# Shaping an antibody against replication termination protein

A glutamate projects from a loop of the replication termination protein of Bacillus vallismortis, where the antibody's heavy-chain binding loops converge on it. Around it lie helices and lysine-rich strands.

Target sequence: MKEEKRSSTGFLVKQRAFLKLYMITMTEQERLYGLKLLEVLRSEFKEIGFKPNHTEVYRSLHELLDDGILKQIKVKKEGAKLQEVVLYQFKDYEAAKLYKKQLKVELDRCKKLIEKALSDNF

Starting antibody Fv: VH: QVQLVQSGAEVKKPGASVKVSCKAFGYTFTDSYIHWVRQAPGQGLEWVGWILVGLGLTKYAQKFQGRVTMTRDTSISTAYMELSRLRSDDTAVYYCARIRVGNPYHYMDVWGQGTMVTVSS VL: DIQMTQSPSSVSASVGDRVTIACRASQDITNNLNWYQQRPGKAPQLLIYAASKLHSGVPSRFSGSGSGTDFTLTINSLQPEDFATYYCQQSDLDPITFGGGTKLEIK

In silico complex, binder last:
């Protein structure tokens, strides 16, 4: 019996699921590219103190590729002769939409839990 | 009104270069890819490459590697395709076409009117 | 590279007819297929994206179907303005490739 078949009814959303959400959104915006993905994600959350580590970022991205949600292509920066970077695009956008829809339900639950705790105790 | 307007027809000799322009109107130019697609007389469509305008990323078809350069000037909302070492079989209508950033299906929804490039001795 | 094969290369039909144009990919492209219409002397125009989704402003007599390797464009009740060349195009893998085209002519 594997955990990946269960619906998420835990206390909070797992870090990988959260990171995948951001990666899908960044792909929609054509911003998921290059070697500095970790730095970009860390910058996104800097003011609230969340610092995703390399392992979780790489695993999140790898899972989106393995699940056939994203694909990668090698591209060149304008004017650069030797430097190639990787751009990520959707391979299966319908799967990406489904993922976001399912995660939104979990995020809404987490929001209610946090709001209740703050209201009841502070 | 969203549109792409291309530079006028060009006649070139073999060995020369040509630079075709594609000016964007009615939308945020940096929120797009510009694709270049050509069509030889009486023939089908052939992809040359694209530029992702906001990031300046390019991808070229293998056939054109080393002969094509795609650039843009965001201050005037204009993309360029330069093809060097022209041959007679480069004679074609060259189209620019847009894919919007945020379009996950990557279809070309707006096309320029085309630029005829004739290569003859 | 993914080869896109269109059939037939041309078809003659009358106003009011139903026409079906086939497009086959050399490998599985899921639903990453677009259809374009090109009238003589004009730039192509998008008709169908993601195999079956109708682009805004395209008449409902156009429909697309298929997934994987086999795709179909159907035009119901042909109108005079539908006589043009039709291209399929895959967006699954670079380089982007087009079918050879299907010329639809008045019988």
């Amino acid at each position: 019996m594997k955990e990946e078949k269960r619906s998420s009814t835990g206390f909070l959303v797992k870090q990988r699921a959260f990171l995948k959400l951001y990666m899908i959104t960044m792909t929609e915006q054509e911003r998921l590219y290059g070697l500095k993905l970790l730095e970009v994600l860390r910058s996104e959350f800097k003011e609230i103190g969340f610092k995703p580590n390399h392992t979780e970022v790489y695993r999140s991205l790898h899972e989106l590729l393995d699940d056939g949600i994203l694909k990668q292509i090698k591209v060149k920066k304008e004017g650069a002769k030797l430097q190639e970077v990787v751009l990520y695009q959707f391979k299966d956008y319908e799967a990406a939409k489904l993922y976001k829809k399912q995660l939104k339900v979990e995020l809404d639950r987490c929001k209610k839990l946090i709001e209740k705790a703050l209201s009841d105790n502070f | 009104q969203v549109q792409l307007v291309q530079s006028g027809a060009e006649v070139k000799k073999p060995g020369a270069s040509v630079k075709v322009s594609c000016k964007a109107f009615g939308y945020t130019f940096t929120d797009s890819y510009i694709h270049w697609v050509r069509q030889a007389p009486g023939q089908g469509l052939e992809w040359v490459g694209w530029i992702l305008v906001g990031l300046g990323l390019t991808k070229y078809a293998q056939k054109f590697q080393g002969r094509v350069t795609m650039t843009r000037d965001t201050s005037i909302s204009t993309a360029y395709m330069e093809l060097s070492r022209l041959r007679s079989d480069d004679t074609a209508v060259y189209y620019c076409a847009r894919i919007r950033v945020g379009n996950p299906y990557h279809y070309m929804d707006v096309w320029g009117q085309g630029t005829m490039v004739t290569v003859s001795s | 590279d993914i080869q896109m094969t269109q059939s037939p290369s041309s078809v003659s039909a009358s106003v009011g007819d139903r026409v079906t144009i086939a497009c086959r990919a050399s490998q599985d492209i899921t639903n990453n297929l677009n259809w374009y219409q090109q009238r003589p002397g004009k730039a192509p125009q998008l008709l169908i994206y993601a195999a079956s989704k109708l682009h805004s402003g395209v008449p409902s007599r156009f429909s697309g179907s298929g997934s994987g390797t086999d795709f179909t464009l159907t035009i119901n009740s042909l109108q005079p303005e539908d006589f043009a060349t039709y291209y399929c195009q895959q967006s699954d893998l670079d380089p982007i490739t087009f079918g050879g085209g299907t010329k639809l002519e008045i019988k």

VH and VL mark the antibody's heavy and light variable domains, each numbered sequentially rather than by an antibody scheme. Its binding loops are called CDRs. All structures and binding effects here are computed predictions, not experimental measurements.

## Step 1: VH Y33N

What happens when asparagine replaces this CDR-H1 tyrosine?

Prediction: The design binds more weakly. Tyrosine rests against the loop glutamate, target E30, and hydrogen-bonds to it and to target Q89. Asparagine keeps no steady contact, probably because it is too short. Tyrosine stays.

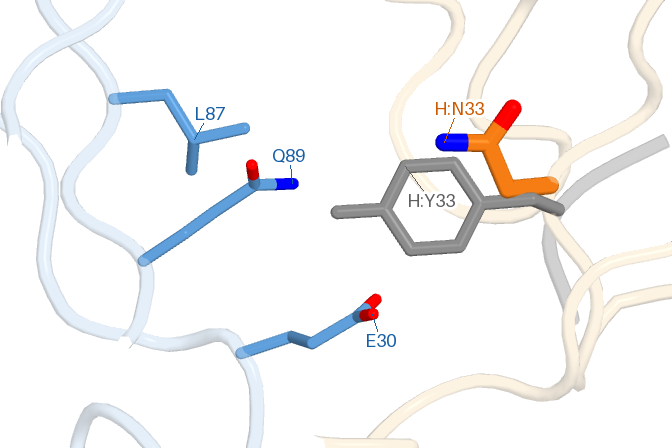
VH Y33N near target E30, L87 and Q89, with the old side chain gray, the new one orange and target residues blue. Dashes in these pictures mark polar contacts in a single prediction; a bond that most other predictions lack is treated as absent in the text.

## Step 2: VH Y105F

What does removing this CDR-H3 hydroxyl do?

Prediction: Binding is about the same. Tyrosine lies against target Y93 and hydrogen-bonds to target E94, whereas phenylalanine only grazes that glutamate. These contacts seem to contribute little overall, but the replacement is not kept.

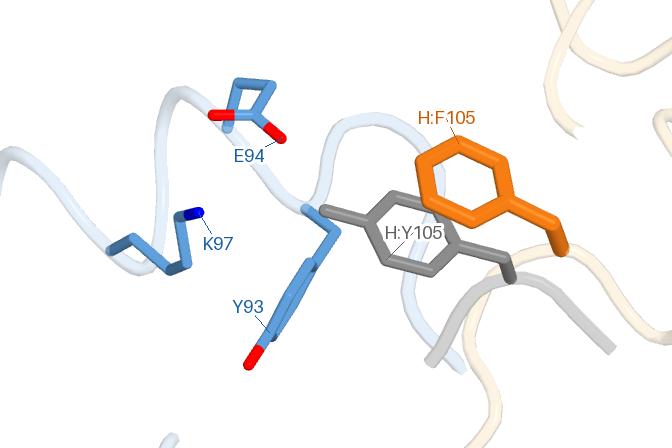
VH Y105F with target Y93, E94 and K97.

## Step 3: VH Y33K and VH L57V

How does lysine in CDR-H1 combine with valine in CDR-H2?

Prediction: The pair binds far more weakly and is dropped. Previously, VH Y33 bonded to target E30 and Q89, and VH L57 touched target Y33, V75 and K77. The variant cannot be placed reliably, so its contacts cannot show which replacement is responsible.

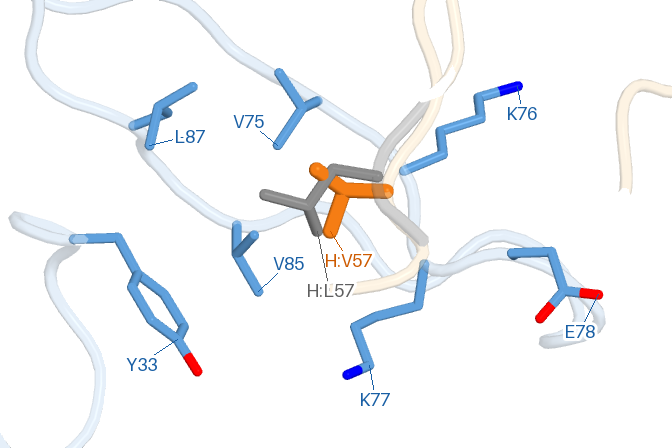
VH L57V near target Y33, V75 and K77.

## Step 4: VH G102R

What if this CDR-H3 glycine becomes arginine?

Prediction: Binding hardly changes. The backbone hydrogen bond to target E28 survives. Arginine meets target Q29, but VH V101 loses target Q29 and E30, which may cancel the gain. Glycine stays.

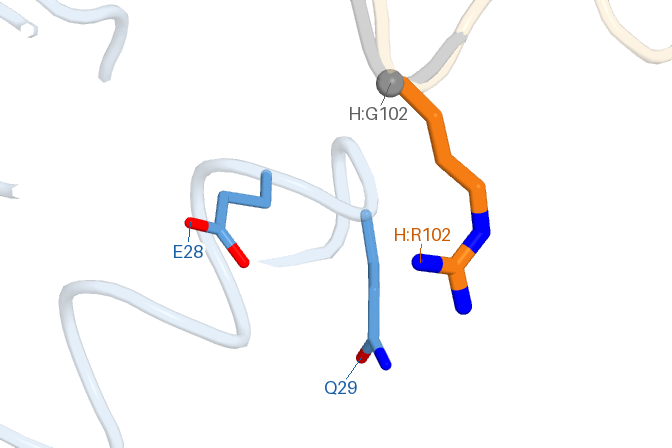
VH G102R beside target E28 and Q29.

## Step 5: VH L57I

Does it matter where this side chain branches?

Prediction: Isoleucine binds more weakly. Leucine spans target Y33, V75 and K77, while isoleucine reaches only the valine, and some framework contacts with target E78 disappear. Branching next to the backbone probably covers this patch less well, so leucine remains.

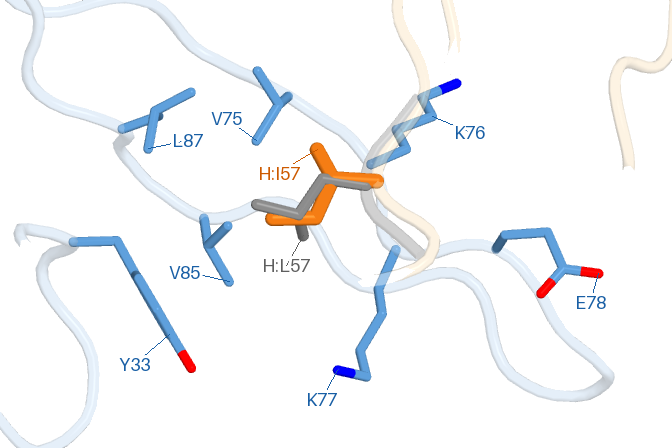
VH L57I with target Y33, V75, K77 and E78.

## Step 6: VH L57Y and VL D92Y

What comes of placing tyrosines in CDR-H2 and CDR-L3?

Prediction: The design binds far more weakly, with no dependable placement on the target. It gives up both the leucine and the aspartate's salt bridge to target K91. Either replacement could be responsible, and neither is kept.

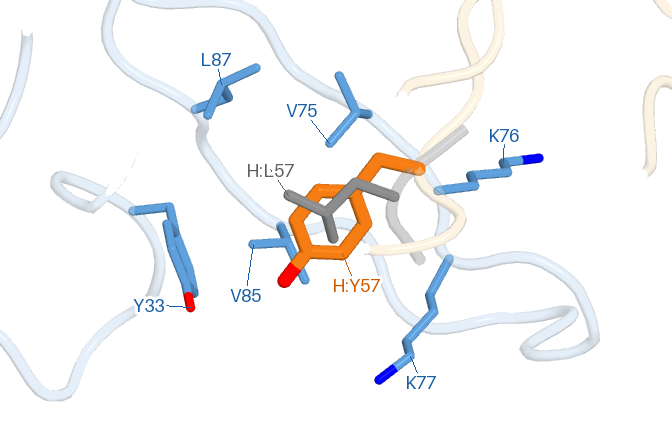
VH L57Y near target Y33, V75 and K77.

## Step 7: VL T30I

How does a nonpolar side chain fare here in CDR-L1?

Prediction: The antibody binds more tightly. Threonine only brushes target K91, while isoleucine settles against target K91 and D92. Even charged residues have hydrocarbon stems, and covering them plausibly explains the gain. This becomes the best design so far.

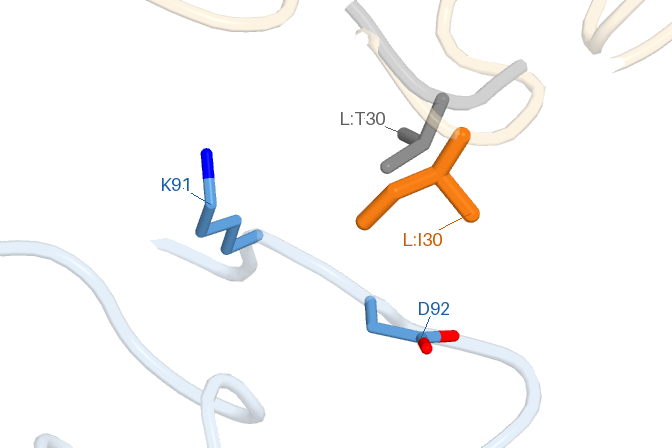
VL T30I beside target K91 and D92.

## Step 8: VH L55H

What if histidine takes this CDR-H2 position?

Prediction: Binding stays about level. Like leucine, histidine leans on target Y33, and it adds hydrogen bonds to that residue and the target E30 backbone. Losing the bond between VH G102 and target E28 may offset these. Leucine is retained.

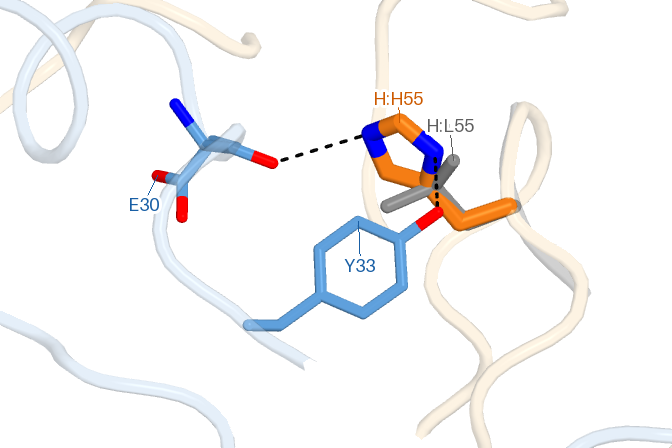
VH L55H with target E30 and Y33.

## Step 9: VL L93Q and VL D94W

What do neighboring glutamine and tryptophan do in CDR-L3?

Prediction: They leave binding much as it was. Glutamine, like leucine, scarcely meets the target. Where aspartate skimmed target I73, tryptophan presses against it and hydrogen-bonds to target Q89. However, CDR-H3 loses hydrogen bonds to target E28 and E30, suggesting an even trade. Neither replacement carries forward.

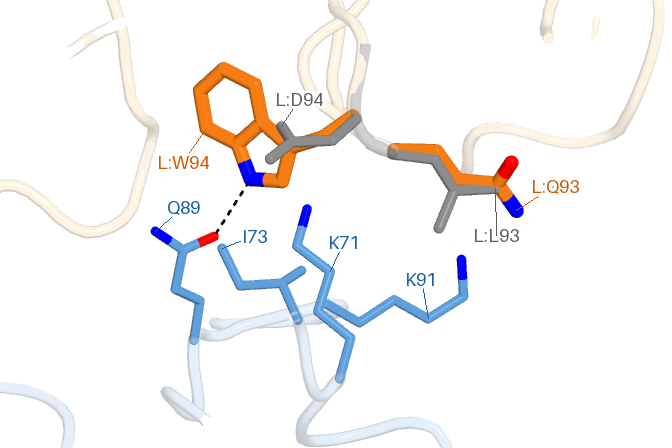
VL D94W and VL L93Q with target K71, I73, Q89 and K91.

## Step 10: VH Y33K

How does lysine fare here as the only replacement?

Prediction: The design binds far more weakly. Although its charge complements target E30, lysine hardly engages that residue or target Q89, and VH H106 loses its bond to the glutamate too. A flexible chain apparently cannot stand in for tyrosine's rigid ring and hydroxyl. This replacement, which could alone explain step 3, is discarded.

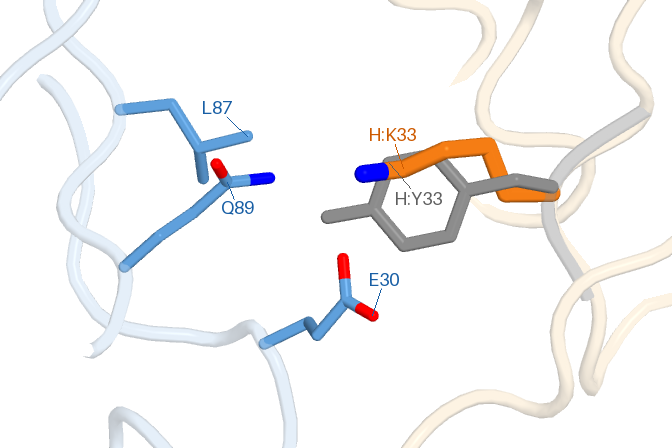
VH Y33K near target E30, L87 and Q89.

## Step 11: VH L57F and VH P104G

What follows from phenylalanine in CDR-H2 and glycine in CDR-H3?

Prediction: Together they bind more tightly. Leucine was by now touching only target V75 and K77; phenylalanine also reaches target Y33, V85 and L87. Glycine largely surrenders proline's contacts with target F90 and Y93. Fuller coverage of the hydrophobic patch is a plausible cause, but neither replacement is tested alone. Both join the best design so far.

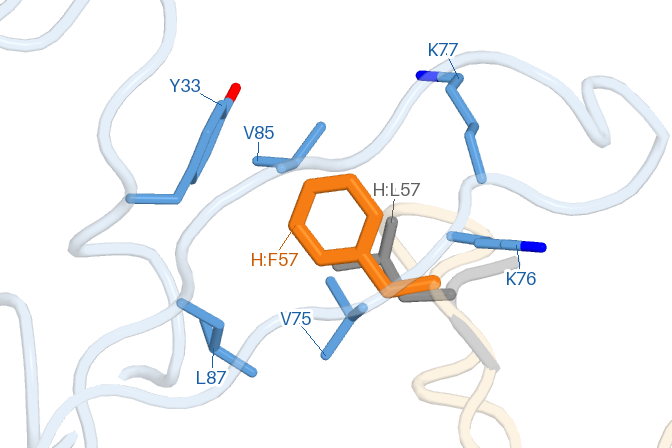
VH L57F among target Y33, V75, K77, V85 and L87.

## Step 12: VH F57W and VL K53H

What about a larger ring, paired with histidine in CDR-L2?

Prediction: Binding is essentially unchanged. Tryptophan covers most of phenylalanine's patch but misses target L87. Histidine loses lysine's salt bridge to target E94, yet also removes a positive charge near target K97. These effects may balance, and the pair is set aside.

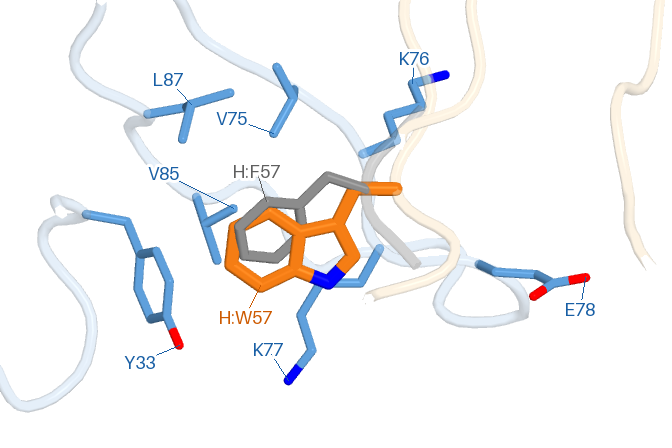
VH F57W among target Y33, V75, K77, V85 and L87.

## Step 13: VH G104R

What happens when the new glycine becomes arginine?

Prediction: The antibody binds more weakly. Where glycine made little contact, arginine lies against target F90 and Y93 and forms a salt bridge with target E28. Elsewhere, VH W50, L52 and F57 lose target I73, E30 and L87, respectively. Accommodating arginine may disturb the wider fit, so glycine stays.

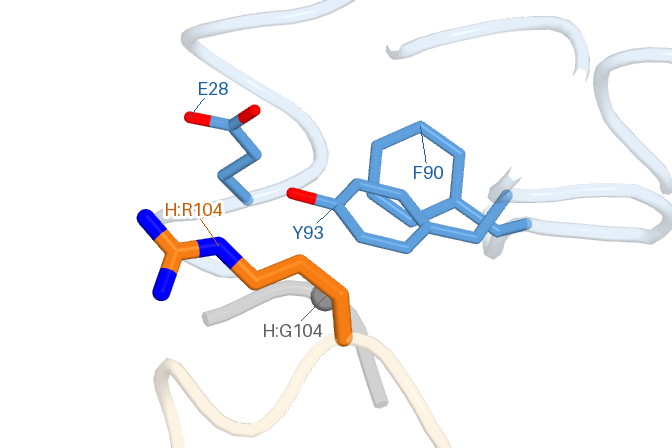
VH G104R with target E28, F90 and Y93.

## Step 14: VH L55V and VL I30K

How do a shorter CDR-H2 side chain and a charged CDR-L1 one combine?

Prediction: The design binds slightly more weakly. Valine still meets target Y33, but lysine keeps only target D92 of isoleucine's partners. Repulsion from target K91 might contribute, though the replacements cannot be separated. Both are dropped.

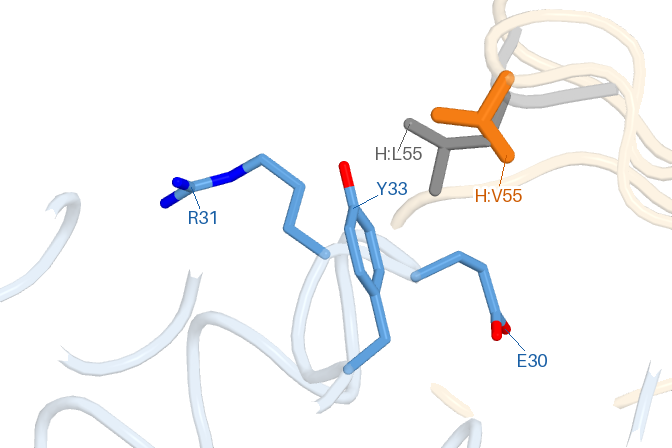
VH L55V near target E30, R31 and Y33.

## Step 15: VH Y33N

How does asparagine fare in the best design so far?

Prediction: Again the variant binds more weakly. Tyrosine's bonds to target E30 and Q89 vanish with no lasting contact in their place, and CDR-H2 loses hydrogen bonds to the backbone of target K76 and E78. Short reach remains a likely cause, and tyrosine stays.

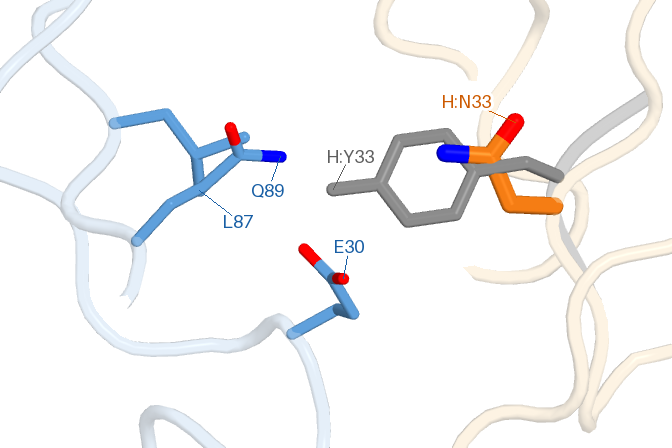
VH Y33N with target E30, L87 and Q89.

## Step 16: VL P95G

What if this CDR-L3 proline gives way to glycine?

Prediction: The design binds slightly more tightly. Neither residue steadily touches the target, so direct contacts do not explain it. A more flexible loop may let other residues resettle: VL D92 trades a backbone hydrogen bond to target K71 for a salt bridge, and VL N31 bonds to target E94 as VL K53 releases it. Glycine is kept.

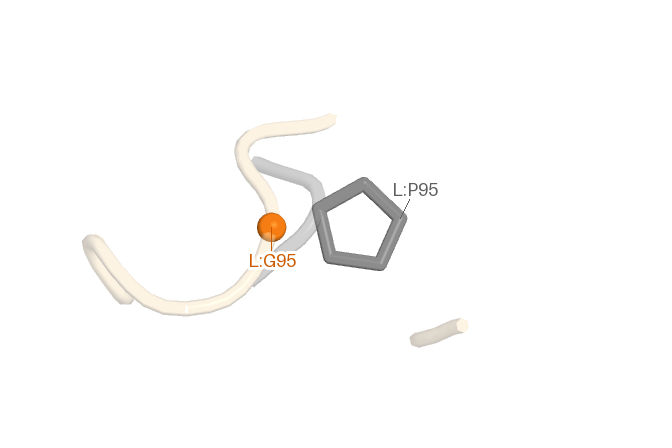
VL P95G, with no target residue close enough to draw.

## Step 17: VH T58I

What does isoleucine do in place of this CDR-H2 threonine?

Prediction: Binding is about equal. The backbone pairing with target K76 persists, while threonine's side-chain hydrogen bond gives way to packing against target K76 and E78, apparently a fair exchange. Threonine remains.

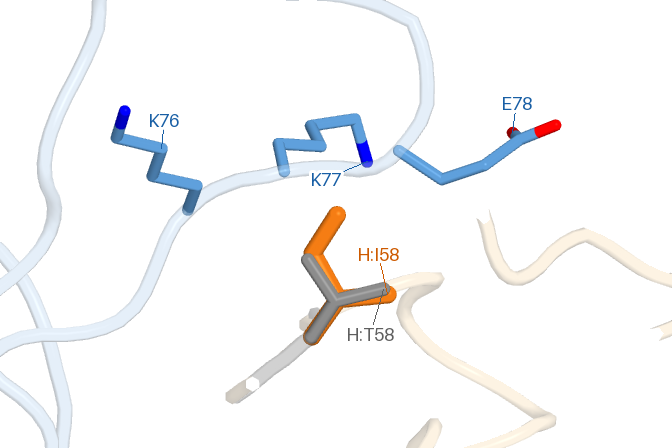
VH T58I beside target K76, K77 and E78.

## The final design

The best design overall carries VH L57F, VH P104G, VL T30I and VL P95G. It is predicted to bind far more tightly than the starting antibody, with a confidently modelled interface.

Final sequence: VH: QVQLVQSGAEVKKPGASVKVSCKAFGYTFTDSYIHWVRQAPGQGLEWVGWILVGLGFTKYAQKFQGRVTMTRDTSISTAYMELSRLRSDDTAVYYCARIRVGNGYHYMDVWGQGTMVTVSS VL: DIQMTQSPSSVSASVGDRVTIACRASQDIINNLNWYQQRPGKAPQLLIYAASKLHSGVPSRFSGSGSGTDFTLTINSLQPEDFATYYCQQSDLDGITFGGGTKLEIK

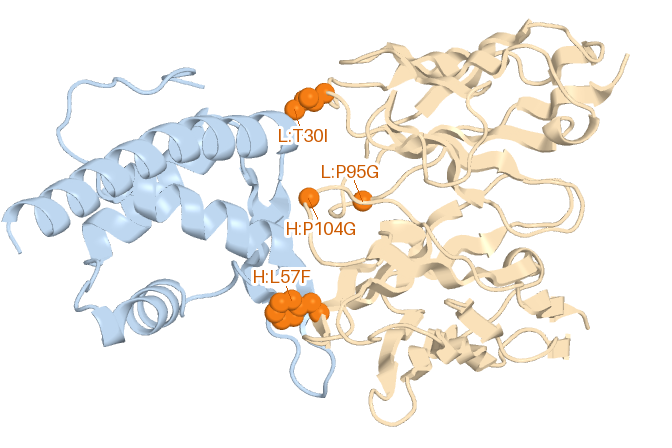
The final complex, with the target pale blue, the antibody pale orange and side chains that differ from the start as orange spheres.

## What this target wants from a binder

The predictions favor tyrosine at VH 33, offering a ring and a hydrogen bond to target E30. At VH 57, they favor a broad hydrophobic side chain over target Y33, V75, K77, V85 and L87, although phenylalanine's gain comes together with VH P104G. Alongside, the backbones of VH G56 and T58 pair with target E78 and K76, and VH R72 forms a salt bridge with target E78.

On the light chain, the predictions favor nonpolar isoleucine at VL 30 against target K91 and D92 and, slightly, glycine at VL 95.

They disfavor asparagine or lysine at VH 33, isoleucine at VH 57, arginine at VH 104, and the combination of VH L57Y with VL D92Y. Extra contacts at VH 55, VH 102 or VL 94 bring no clear predicted gain, so judge each new contact together with what the rest of the interface gives up.